Scientist: A loop phenylalanine sits among helices at this site on our target, a bacterial nitrogenase-associated protein.

The target sequence is: MEVIIYVKPECKNNKKQVEMLQSKNHSVTEKNIFEEEWTKEKLRPFFQNQPLEKWHNPYAPRVKSGEISPKNWDEDQVLAEMIQDNYLIRRPLLQAGDRQDCGFDSDLALELMASADVDEVLVCHQAGKVCD

The starting nanobody is: QVQLAETGGGLVQPGGARTLSCAASESIDSMSILGWYRQAPGKPRELVAEIIGQRRINYGDSLKGRFTISRDNAANTVNLQMNNLAPEDTALYYCNALRASDFGLYEYWGQGTQVTVSS

Modelled complex:
Amino acid sequence: MEVIIYVKPECKNNKKQVEMLQSKNHSVTEKNIFEEEWTKEKLRPFFQNQPLEKWHNPYAPRVKSGEISPKNWDEDQVLAEMIQDNYLIRRPLLQAGDRQDCGFDSDLALELMASADVDEVLVCHQAGKVCD
Amino acid sequence: QVQLAETGGGLVQPGGARTLSCAASESIDSMSILGWYRQAPGKPRELVAEIIGQRRINYGDSLKGRFTISRDNAANTVNLQMNNLAPEDTALYYCNALRASDFGLYEYWGQGTQVTVSS
Repeated sequence: MEVIIYVKPECKNNKKQVEMLQSKNHSVTEKNIFEEEWTKEKLRPFFQNQPLEKWHNPYAPRVKSGEISPKNWDEDQVLAEMIQDNYLIRRPLLQAGDRQDCGFDSDLALELMASADVDEVLVCHQAGKVCD
Repeated sequence: QVQLAETGGGLVQPGGARTLSCAASESIDSMSILGWYRQAPGKPRELVAEIIGQRRINYGDSLKGRFTISRDNAANTVNLQMNNLAPEDTALYYCNALRASDFGLYEYWGQGTQVTVSS
């Protein structure tokens, strides 16, 4: 399927991620995360499935140096800071059709890495309910 | 860095059953995808079964019902129960593990264990 991935140019980890998605026969479009015109409205959907503490990149230079400490920020502040300093955006950002997620450990990433032409089985986690 | 070791292969009569086991040198709890693949001579490697995240299981085309993948986190193993084996199931069976994160994508393969179904 068509996948848009927002990455840092020349990042070895992002290159491996793109190659993995291509190996699963996805049509991958790479976008430079630093060249996008971000807004809060454009960013927020990528994080909606993640707890707030996982929205920012903990290895961003200003975080690693201790200049800033995002753990105290609310949602609006995290998004505003990401717009001002794109290094704070957790990478990669993923979009496939109507779905958006962040991180290569996300549910969307796992589904995109799943093999094609397979028989799927779901296991119910709720007590007293049967899913199959 | 992570080592995967397959056991349980060998010669099997048609209609027989076999359990393959894959022992990992590190915890499998953090693995994103755990799987079994097979390759018959002169054919491409193909998916047999995979466990995606915590609960989603996929099987290769038409293998569901005959083959069952499971994980045993306490024993640190990934198992493949194969039933009603036929000569077309003869292949080298490989264990596979994938750790996917923002900071790395690490794929591990075992050396494989041969399953031969007599004709």

Colleague: Every structure and outcome here comes from computational prediction, so real binding may differ. Numbering runs sequentially along each chain, not by an antibody scheme, and residues are the binder's unless we call them the target's.

Scientist: What happens with I33H in CDR1 and D102E in CDR3?

Colleague: That design ranks far lower than the start. I33 originally rests against target M113, while D102 forms a salt bridge with target R90 and hydrogen bonds with target Q17 and F104. A polar ring or a longer acid may fit badly, but the variant cannot be placed reliably.

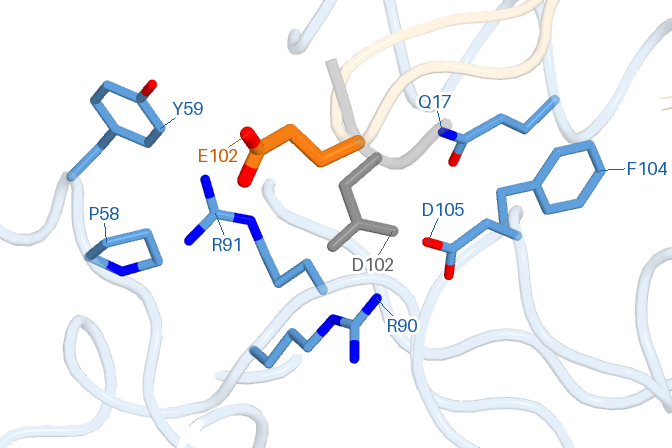
D102E overlaid on the earlier pose near target Q17, R90 and F104, with the old side chain gray, the new one orange and target residues blue. Only one of the repeated predictions is pictured each time, with dashes for its possible hydrogen bonds; only those that persist from model to model count as bonds in the text.

Scientist: And I33M with F103L in CDR3?

Colleague: It is a much poorer predicted binder. M33 still touches target M113, and L103 keeps the contacts with target N13 and Y59. However, A100 leaves target M113, and S101 and D102 lose their backbone hydrogen bonds to target Q17, suggesting a disturbed loop.

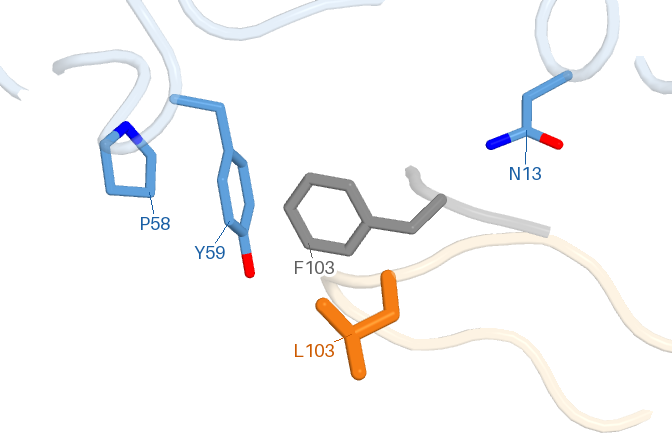
F103L beside target N13, P58 and Y59.

Scientist: What about I33T with G53Y in CDR2?

Colleague: It underperforms badly in silico, with no trustworthy pose. Threonine puts polarity where I33 meets target M113, and tyrosine adds bulk where G53 grazes target L110. Either could be responsible.

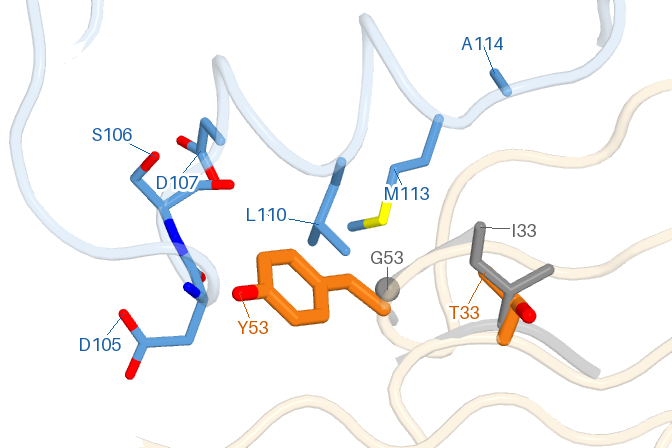
G53Y and I33T overlaid on the earlier pose near target L110 and M113.

Scientist: How do G104T and L105V in CDR3 fare?

Colleague: They are predicted to strengthen binding, giving the best design so far. T104 packs against target N13, which glycine only brushes. V105 keeps leucine's contacts with target M20 and F104 and adds target K16 and Q17, so its compact, branched shape may suit this surface. D102 also gains contact with target R91, though F103 loses its hydrogen bond to target N13.

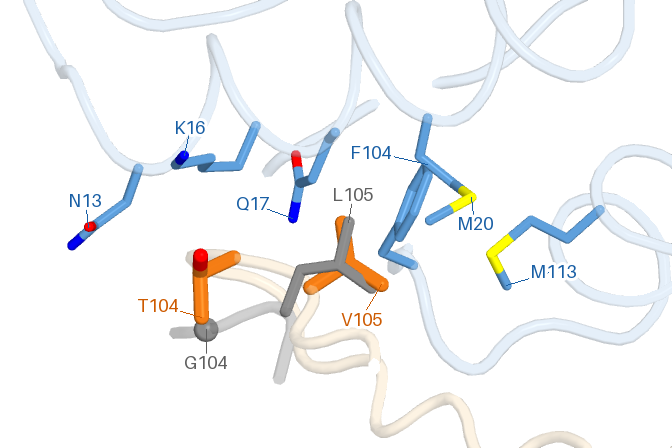
L105V and G104T among target N13, K16, Q17, M20 and F104.

Scientist: Building on that, what do D102G and T104A do?

Colleague: They are predicted to weaken binding greatly. G102 has only a backbone hydrogen bond to target F104, giving up target Q17, R90 and R91, and A104 hardly reaches target N13. The binder shifts, breaking CDR2's backbone bonds to target V121 and V123. Glycine's flexibility may contribute.

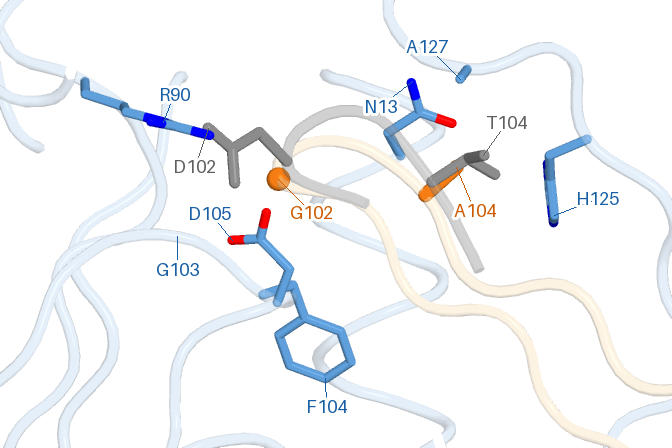
D102G and T104A near target N13, R90 and F104, with the old binder overlaid on the new pose.

Scientist: And Y59N in CDR2 with A100W in CDR3?

Colleague: That ranks far below the best design so far. Beforehand, Y59 lies against target V121 and bonds through its backbone to target D119, while A100 touches target F104. Tryptophan may be too large there, but no dependable pose confirms it.

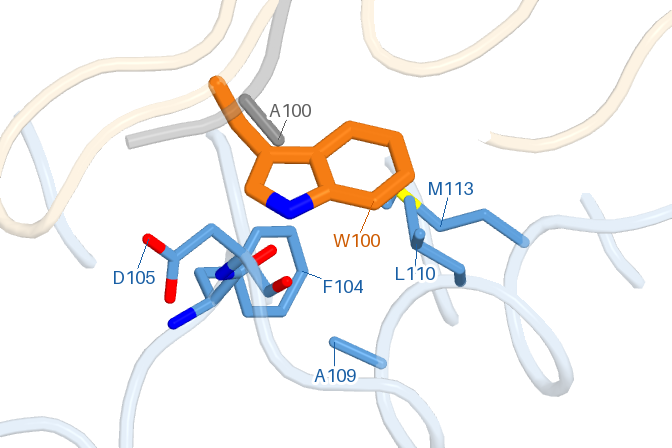
A100W overlaid on the earlier pose near target F104, L110 and M113.

Scientist: What about S101Y and E107F, both in CDR3?

Colleague: The design is predicted to bind far more weakly. S101's backbone bonds to target Q17, and E107 only skims target M20. The aromatic replacements might crowd the loop, but their contacts cannot be predicted with confidence.

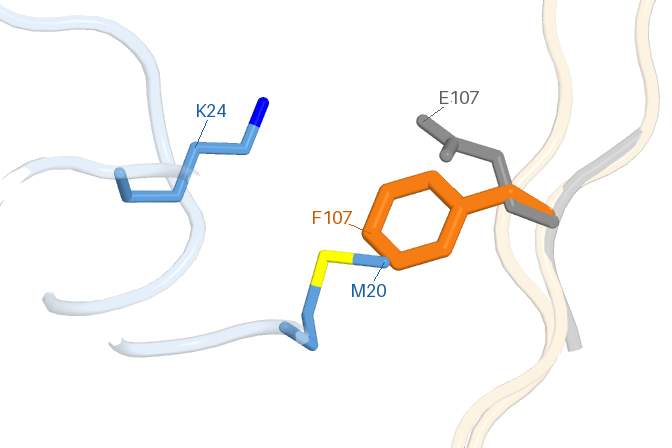
E107F overlaid on the earlier pose near target M20 and K24.

Scientist: How about L98I with D102A in the same loop?

Colleague: It outperforms the best design so far in silico, and both substitutions carry forward. I98, like leucine, contacts target M20. A102 gives up the salt bridge to target R90 but bonds to target F104, backbone to backbone. S101's backbone switches from target Q17 to target D105, and F103's picks up target Q17. Removing an acid beside target D105 may relieve repulsion. Glycine removes it too, so alanine's stiffer backbone, or the accompanying substitutions, may explain the difference.

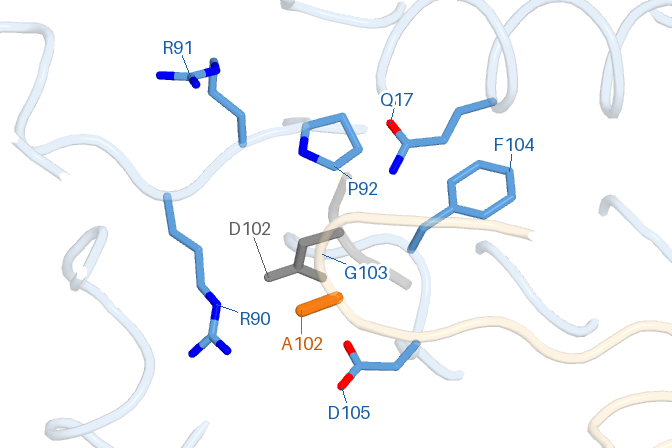
D102A near target R90, F104 and D105.

Scientist: What do N58I and Y59H do in CDR2?

Colleague: They make a far poorer predicted binder. Position 58 loses target V118 and finds no stable partner, while position 59 trades target D119 and V121 for target A116. The binder moves, and E50 loses its hydrogen bonds to target S115. A new salt bridge from E107 to target K24 apparently cannot compensate.

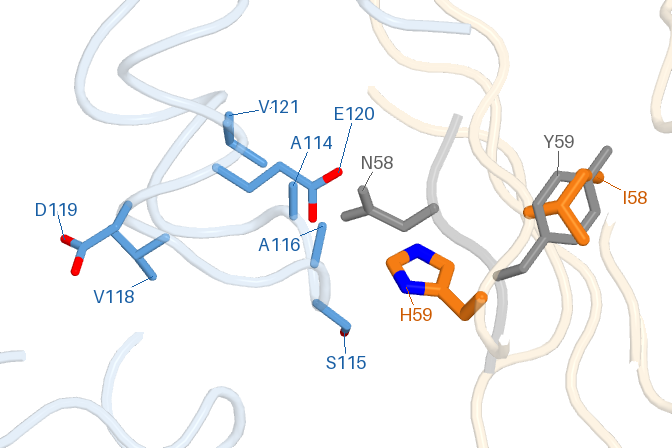
Y59H and N58I near target A116, V118, D119 and V121.

Scientist: And S101Q with V105I?

Colleague: That design ranks much lower. Q101 loses the backbone bond to target D105, and I105 loses target Q17 while keeping valine's other contacts. The pose changes, and CDR2's backbone bonds to target V121 and V123 break. The larger side chains may push CDR3 out of place.

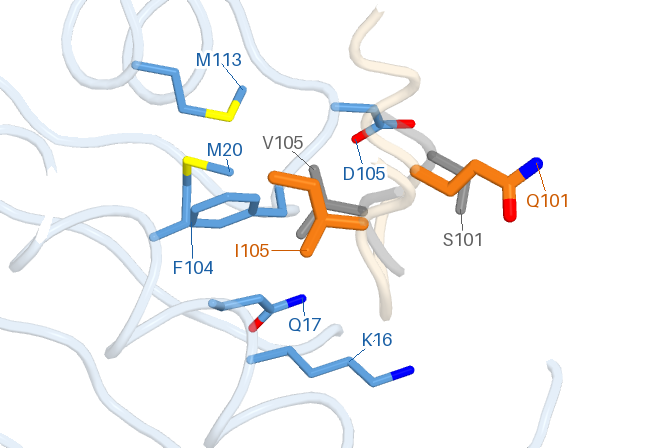
V105I and S101Q near target Q17, F104 and D105.

Scientist: What about S32K in CDR1 and I57V in CDR2?

Colleague: Predicted binding is essentially unchanged, so neither is kept. S32 scarcely meets target L110, whereas K32 leans on target D105. The shorter V57 keeps its backbone bond to target V121 but loses target V123, and A100 loses target M113. Gains and losses may cancel.

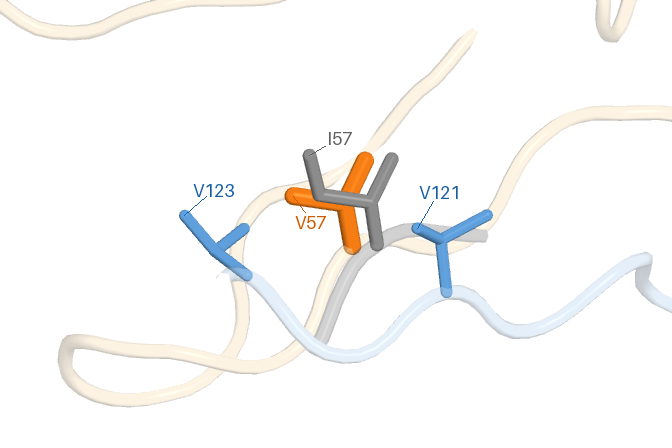
I57V beside target V121 and V123.

Scientist: How do F103E and Y106D in CDR3 turn out?

Colleague: The design is predicted to bind more tightly and becomes the best design so far. D106 forms a salt bridge with target K16, which tyrosine only grazes. E103 keeps the backbone bond to target Q17 but sheds the ring's packing against target P58, Y59 and R90. The new charge pair plausibly outweighs that loss, though neither substitution appears alone.

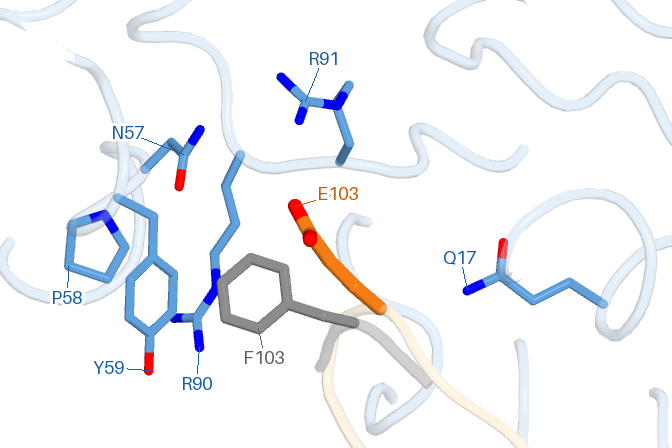
F103E near target Q17, P58, Y59 and R90.

Scientist: And R55Y in CDR2 with V105K?

Colleague: It underperforms severely in silico. R55's backbone pairs with target V123, and V105 nestles against target K16, Q17, M20 and F104. Lysine would bring charge to a partly hydrophobic patch beside another lysine, but without a credible pose that explanation is conjecture.

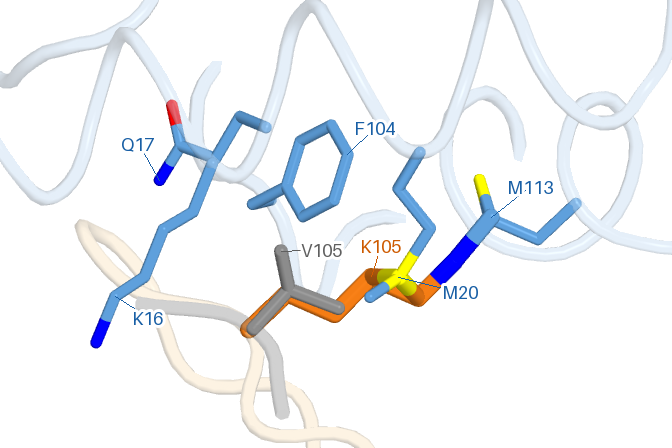
V105K overlaid on the earlier pose near target K16, M20 and F104.

Scientist: What about Y59N with V105L?

Colleague: It ranks lower. N59 keeps the backbone bond to target D119 but loses the packing against target V121, while L105 touches the same residues as valine. The missing ring or leucine's shape could account for the drop.

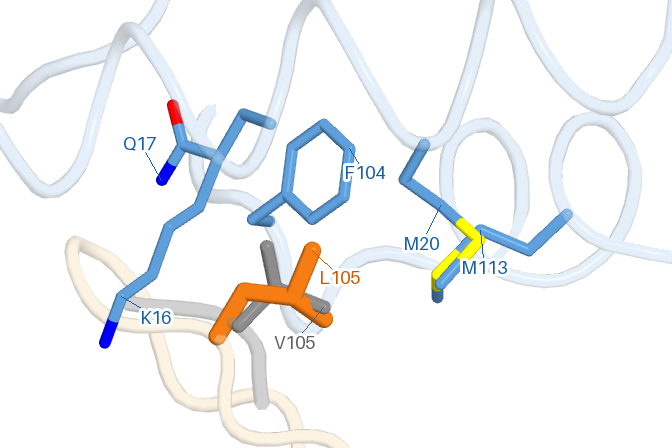
V105L among target K16, Q17, M20 and F104.

Scientist: And N58G with S101T?

Colleague: That is a better predicted binder, so both are kept. G58 gives up target V118 and just brushes target A116, while T101 preserves the backbone bond to target D105. Framework L47 now meets target S115. E50 exchanges a hydrogen bond to target S115 for one to target A116's backbone and gains target A114, although T104 leaves target N13. Glycine may let this target loop settle closer.

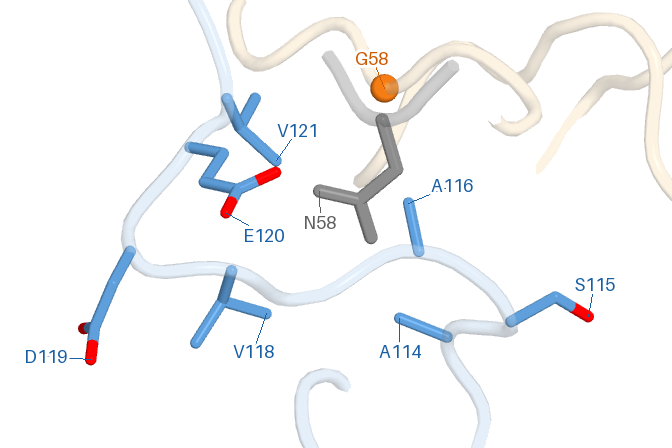
N58G near target S115, A116 and V118.

Scientist: Which design is best overall?

Colleague: That one, which ranks far higher than the start and has a confidently predicted interface. It carries N58G, L98I, S101T, D102A, F103E, G104T, L105V and Y106D.

Its sequence is: QVQLAETGGGLVQPGGARTLSCAASESIDSMSILGWYRQAPGKPRELVAEIIGQRRIGYGDSLKGRFTISRDNAANTVNLQMNNLAPEDTALYYCNAIRATAETVDEYWGQGTQVTVSS

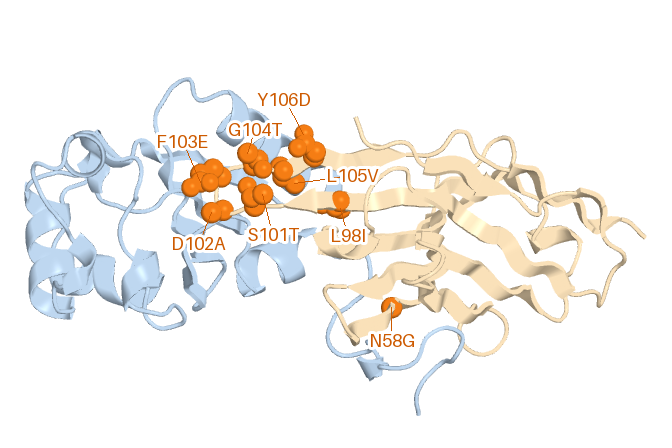
The whole final complex, with the target pale blue, the binder pale orange and side chains that differ from the start as orange spheres.

Scientist: So what does this target want from a binder?

Colleague: The predictions favor modest-sized hydrophobic side chains around target M20 and F104: isoleucine at 98, alanine at 100 and valine at 105. Positions 101 to 103 bond through their backbones to target D105, F104 and Q17, with serine or threonine favored at 101 and alanine at 102. An acid at 106 pairs with target K16.

Outside CDR3, the aliphatic I33 and I52 cover target L110, M113 and A114. Y37, L47 and E50 hold the loop around target S115, with glycine at 58 apparently leaving room, and R56 pairs with target E111.

The predictions disfavor bulk at 53, 100 or 101, larger or charged residues at 105, and replacing I33 or Y59. Because the substitutions all come in pairs, each single-position preference remains an inference.